A lone glycine, tucked between helical stretches and flanked by hydrophobic side chains, marks this site on the anti-sigma factor antagonist. Several acidic residues lie nearby. An antibody Fv was varied against this surface, with each replacement compared with the best design so far, here called the reference. All structures and effects on binding were computed rather than measured, and may be mistaken.

The target sequence: MIITKTTDGTSLTLVLEGRLDTMTAPQLESELRDSIEGIDKLFLDFASLEYISSAGLRILLSTQKIMNKQGSMVIRNANEGVMDIFDITGFADILTIE

The starting Fv: VH: QVQLVQSGAEVKKPGASVKVSCKASGYGLTDVQMNWMRQAPGQGLEWMGWIAPLIDRAKYADKFQGRVTFTLDTSISTAYMELSRLRSDDTAVYYCARIDFFSPDKEYWGQGTLVTVSS VL: DVVMTQSPLSLPVTLGQPASISCRSSQSLVNSNGVSRLHWYLQKPGQSPQLLIYKASNRVSGVPDRFSGSGSGTDFTLKISRVEAEDVGVYYCMQDLQSPPTFGQGTKLEIK

This is the structural model for those sequences.
Amino acid sequence: MIITKTTDGTSLTLVLEGRLDTMTAPQLESELRDSIEGIDKLFLDFASLEYISSAGLRILLSTQKIMNKQGSMVIRNANEGVMDIFDITGFADILTIE
Amino acid sequence: QVQLVQSGAEVKKPGASVKVSCKASGYGLTDVQMNWMRQAPGQGLEWMGWIAPLIDRAKYADKFQGRVTFTLDTSISTAYMELSRLRSDDTAVYYCARIDFFSPDKEYWGQGTLVTVSS
Amino acid sequence: DVVMTQSPLSLPVTLGQPASISCRSSQSLVNSNGVSRLHWYLQKPGQSPQLLIYKASNRVSGVPDRFSGSGSGTDFTLKISRVEAEDVGVYYCMQDLQSPPTFGQGTKLEIK
């Protein structure tokens, strides 16, 4: 999975390309751990994200909990398959999705 | 591979409560949304709500809000639906249905639990 | 709530003949990605419902190819090209675009 990071002040944007699954979830977790301190606006761009697994959902949940305390998190550009997973799992109720 | 086994039929009087269990085997319940439906005799299906343990949320259809509670015991892979203040029009077969997060086109339904409410 | 209206409600069919079931919704079932969130279920006698077709036209694995779904927006059709004895039961359409998910009244398919 390719992660492209852009930081602008206290705003952080991560663009994800490929699959967020059991094999790649540690990569995202590491990038967030290294970058999330002091961030008050987190954007996760899913335009090139093909798939998300339960491991990926757990990272989104833990990250949402962090961002509830220090700012906001917005998911952008999720495809039909990823949106279906968010809907059926109930994550659409806890995530901010554009 | 996934099986949902529900508790047996129940006969209740108006004003009582019923608690239907739904035990999953094959996979755990933490990554799923467990839905509850019912079907009155000779009638169609009606959605009652769901419980999603991963996000610690339950959603109830408006008509059941305040009378139904969904719970989950992950240690024994069992979901529960409790319906209170029963009345005769609650007579129905109650179903649990589990949705697989990674195969949303696949659903697993329990065998149904007949609840009869009569005086 | 989205009202789902099926027709016919009773469908007697000769073995080997085609069958067609209509489902109409009170509002569009197309999501922001252009996908119709309309699904078809079969409840065989004495059994729990089982999913046949999801998102208007996709067959669940193991469903025979004589079953097909079509339509978009508010008008949907389930077709059986050649009815077999095992196809007997009640067919439901269901939408899950708008909460609460709602079902049609059912179409009872019988062999005449």

Binder residues carry H: or L: for the heavy or light chain, and target residues have no prefix. Numbering is sequential along each chain and follows no antibody scheme.

The first step was H:I55W, in CDR-H2. The starting design had no reliable docked position, so no partners could be assigned to H:Ile55. The replacement was computed to be unfavorable. The tryptophan variant could not be placed with confidence either, leaving no structural explanation.

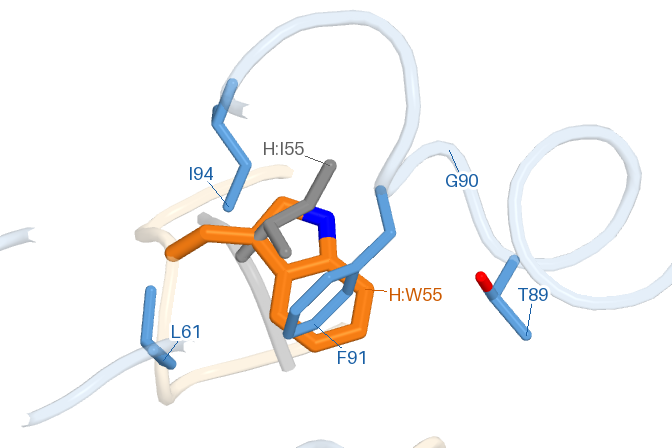
H:I55W, with the old side chain in gray, the new one in orange, and target residues including Thr89, Gly90 and Phe91 in blue. Only one of the repeated predictions is pictured each time, with dashes for its possible hydrogen bonds; the description keeps to bonds found in a majority of the models.

Next came H:A52V in the same loop, where the alanine's contacts were equally uncertain. The result was a large predicted gain, and this variant became the reference. The Fv now took up a defined position, with H:Val52 against Thr89. The added methyl groups probably filled a small gap and helped seat the loop.

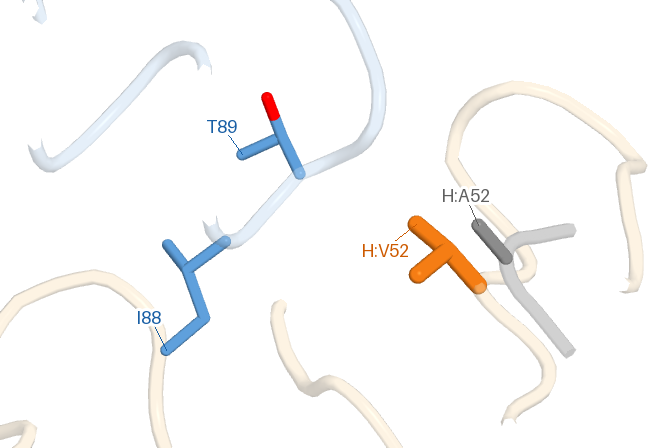
H:A52V beside target residues Ile88 and Thr89.

In CDR-H3, H:D100E lengthened an aspartate that had no persistent contact with the target. The prediction was essentially unchanged, and the aspartate stayed. The glutamate only grazed Ile88, while H:Ile55 picked up Ile94, apparently to little effect.

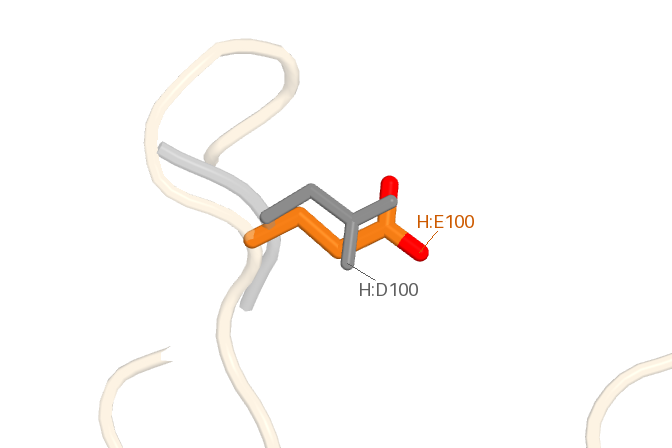
H:D100E, with no target residue near enough to be drawn.

H:D100V exchanged that same noncontacting aspartate for a branched hydrophobic residue. This brought a large predicted loss, and the complex could no longer be modelled reliably. Since glutamate had been tolerated, the acidic group may have supported the shape of CDR-H3 from within the antibody.

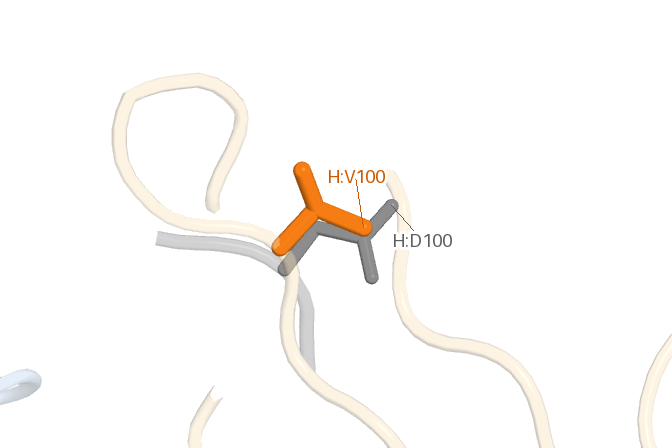
H:D100V, shown without target residues because none lies close enough.

H:L54I altered a CDR-H2 leucine that lay against Leu57, Arg58 and Phe91. It was computed to be unfavorable. The isoleucine kept Leu57 and Arg58 and reached Ser54, but let go of Phe91. Branching closer to the backbone seems to have spoiled the fit against that aromatic ring.

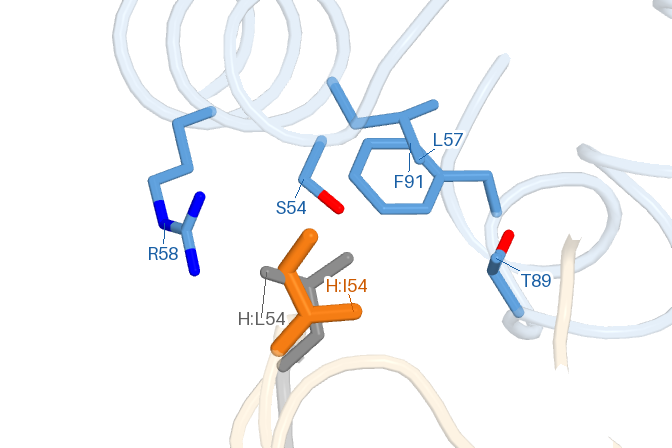
H:L54I among target residues Ser54, Leu57, Arg58, Thr89 and Phe91.

Further along CDR-H2, H:R57G removed a side chain that rested on Ile94. The computed effect was neutral, and the reference kept its arginine. Glycine made no lasting contact, but H:Ile55 now met Ile94, which may have compensated.

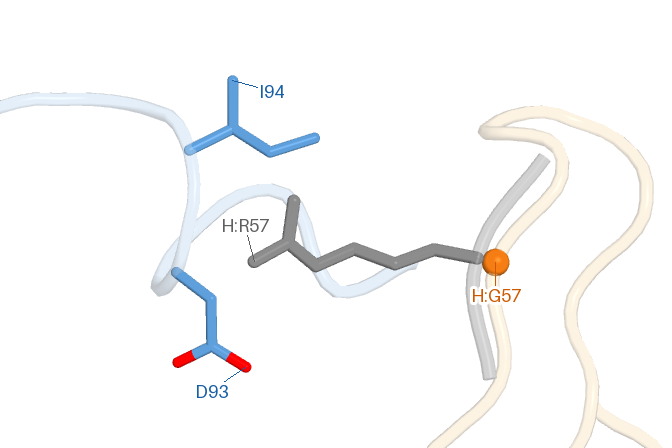
H:R57G near target residues Asp93 and Ile94.

The CDR-H3 phenylalanine changed by H:F102L had touched Ser53 and Ile85. A predicted loss followed. Leucine gave up those partners and merely brushed Tyr51, although H:Ile55 gained Ile94. The smaller side chain presumably could not span the surface that the ring had covered.

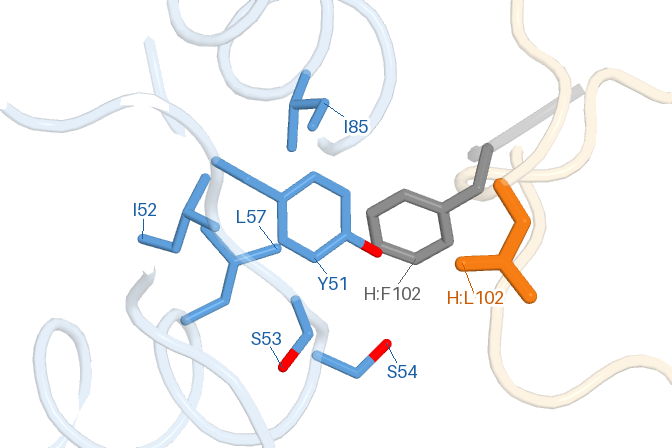
H:F102L with nearby target residues, including Tyr51, Ser53 and Ile85.

H:V52I added a carbon to the valine sitting against Thr89. The step was computed to be unfavorable, so valine remained. Isoleucine still met Thr89, but H:Gln33 lost its packing against Ile88, H:Trp50 left Gly90, and the salt bridge from L:Lys55 to Glu80 broke. The extra bulk probably pushed the partners out of register, suggesting a space that alanine underfilled and isoleucine overfilled.

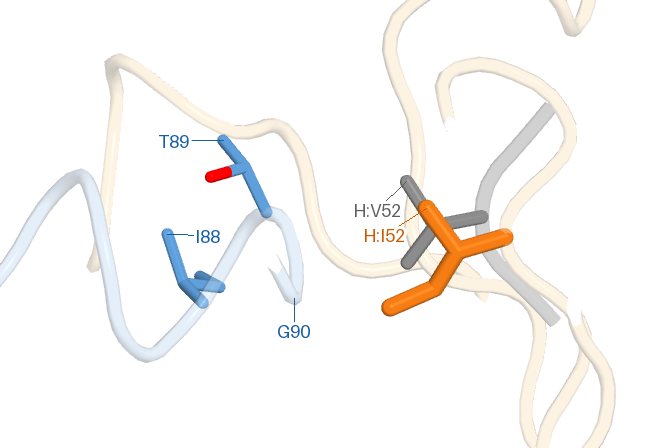
H:V52I next to target residues Ile88, Thr89 and Gly90.

With H:I55T, a smaller, polar residue replaced the isoleucine that covered Gly90 and Phe91 in the reference. The outcome was a predicted loss. Threonine hydrogen-bonded to the Thr89 backbone and touched Phe91 and Ile94, but neither it nor H:Trp50 lay against Gly90. The new bond apparently did not repay the lost nonpolar cover.

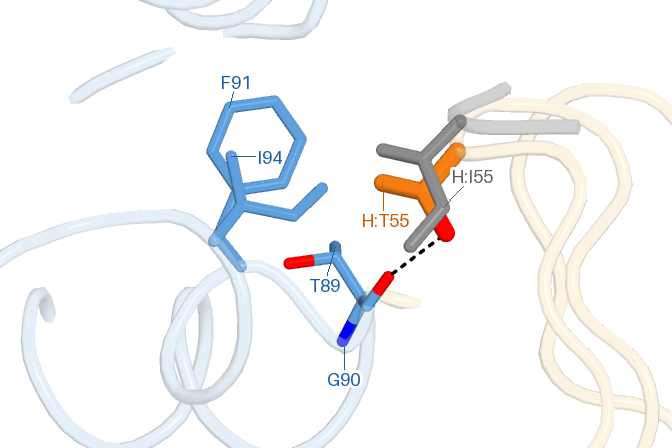
H:I55T with target residues Thr89, Gly90, Phe91 and Ile94.

H:P53E replaced a CDR-H2 proline that had no regular partner on the target. It was computed to be favorable and was carried forward in a new reference. The glutamate made only glancing contact with Arg58, while neighboring H:Leu54 gained Thr89. Attraction to the arginine's positive charge or a less constrained backbone could have been responsible.

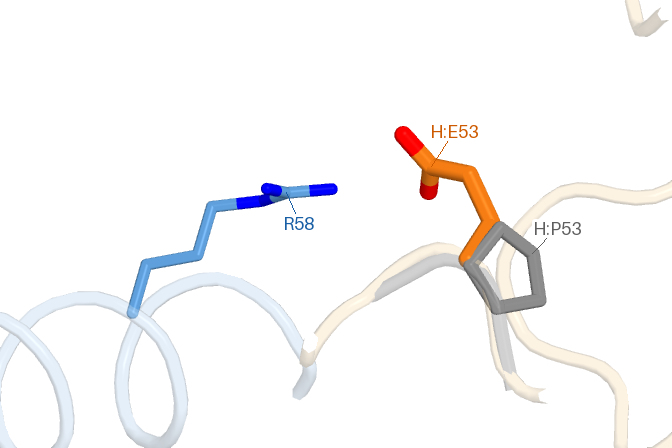
H:P53E and the target's Arg58.

In CDR-L1, L:R37K swapped one basic residue for another at a salt bridge to Asp84. There was no appreciable predicted change, and arginine was retained. Lysine paired with Asp87 as well as Asp84, suggesting that positive charge near this acidic patch mattered more than the exact pairing.

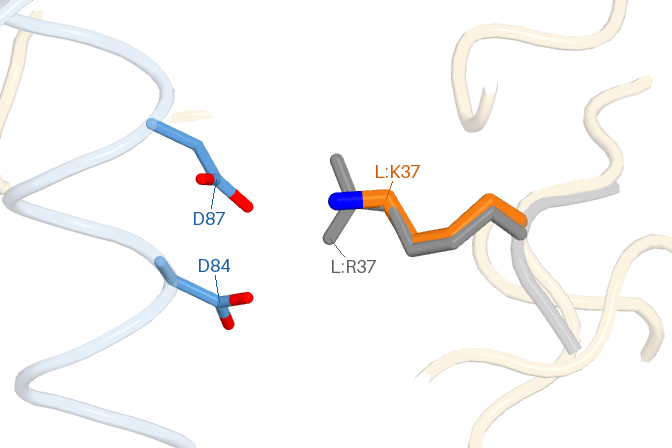
L:R37K facing target residues Asp84 and Asp87.

H:W50A cut back the CDR-H2 tryptophan that lay over Gly90. The predicted loss was large. Alanine had no stable contact, and a new one between H:Phe102 and Tyr51 did not rescue the design. Glycine leaves its backbone open to a broad, flat ring, and a methyl group was probably far too short to reach it.

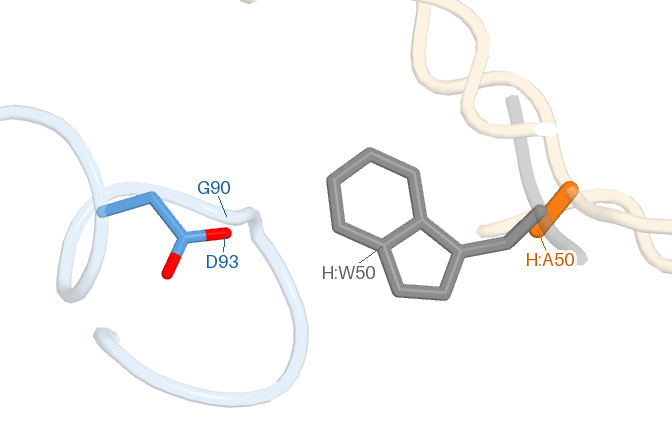
H:W50A near target residues Gly90 and Asp93.

H:F102T returned to the CDR-H3 phenylalanine, which in this reference contacted Ser53, Ser54 and Ile85. It was computed to be strongly unfavorable. Threonine settled against Tyr51 instead, and L:Asn33 lost touch with Glu80. Together with the leucine result, this suggested that the position needed a large hydrophobic surface, best supplied by the ring.

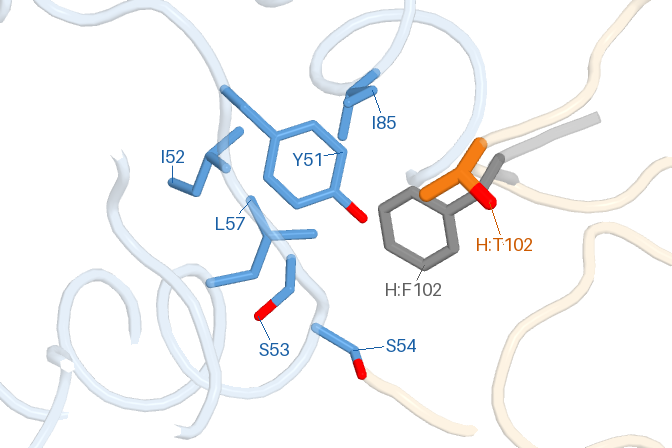
H:F102T among target residues including Tyr51, Ser53, Ser54 and Ile85.

Also in CDR-H3, H:P104M put a long, flexible side chain in place of a proline with no sustained target contact. The prediction held about level, and proline stayed. Methionine reached Asp84, Ile85 and Ile88, and H:Phe102 added Tyr51. The contacts alone did not explain why this brought no benefit.

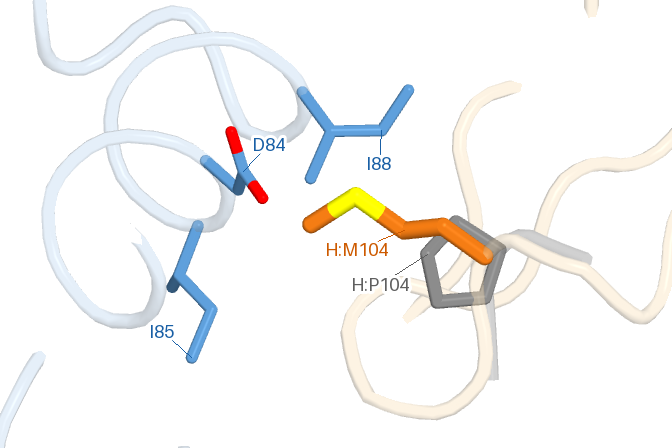
H:P104M alongside target residues Asp84, Ile85 and Ile88.

L:N33Y enlarged a CDR-L1 asparagine that leaned on Glu80. It gave a predicted gain and entered the reference. Tyrosine hydrogen-bonded to the Ala78 backbone and lay along Ala78, Asn79, Glu80 and Met83, although H:Leu54 lost Thr89. The ring likely extended the interface over this loop and the adjoining helix, with the hydrogen bond holding it in place.

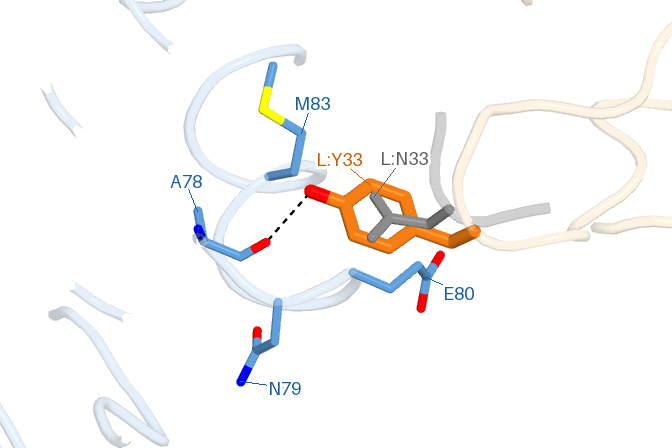
L:N33Y with target residues Ala78, Asn79, Glu80 and Met83.

The best design of the series combined H:A52V, H:P53E and L:N33Y. It showed a large predicted gain over the start, and its interface was modelled with confidence.

Its sequence: VH: QVQLVQSGAEVKKPGASVKVSCKASGYGLTDVQMNWMRQAPGQGLEWMGWIVELIDRAKYADKFQGRVTFTLDTSISTAYMELSRLRSDDTAVYYCARIDFFSPDKEYWGQGTLVTVSS VL: DVVMTQSPLSLPVTLGQPASISCRSSQSLVNSYGVSRLHWYLQKPGQSPQLLIYKASNRVSGVPDRFSGSGSGTDFTLKISRVEAEDVGVYYCMQDLQSPPTFGQGTKLEIK

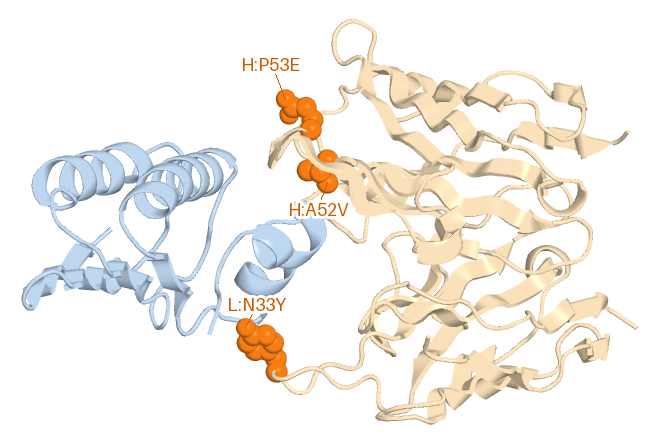
The whole final complex, with the target in pale blue, the binder in pale orange and the side chains that differ from the start as orange spheres.

Overall, the predictions favored a closely fitted, mostly hydrophobic cover for the target's Ile88 to Phe91 segment. That meant tryptophan at H:50 over Gly90, valine at H:52 against Thr89, and leucine at H:54 with isoleucine at H:55 around Phe91. H:Gln33, H:Ile99 and H:Phe101 also gathered around Ile88 in the final model, but were never varied. To either side, aromatic residues were preferred: phenylalanine at H:102 across Ser53 and Ile85, and tyrosine at L:33 near Ala78 and Met83.

Around this core, the favored design matched the target's charges. Glutamate at H:53 lay near Arg58, either arginine or lysine at L:37 served for Asp84, and the untested L:Lys55 and H:Lys59 formed further salt bridges to the acidic surface. The predictions argued against shrinking the aromatics at H:50 and H:102, going smaller or larger than valine at H:52, moving the branch at H:54, putting threonine or tryptophan at H:55, and trading the acid at H:100 for valine.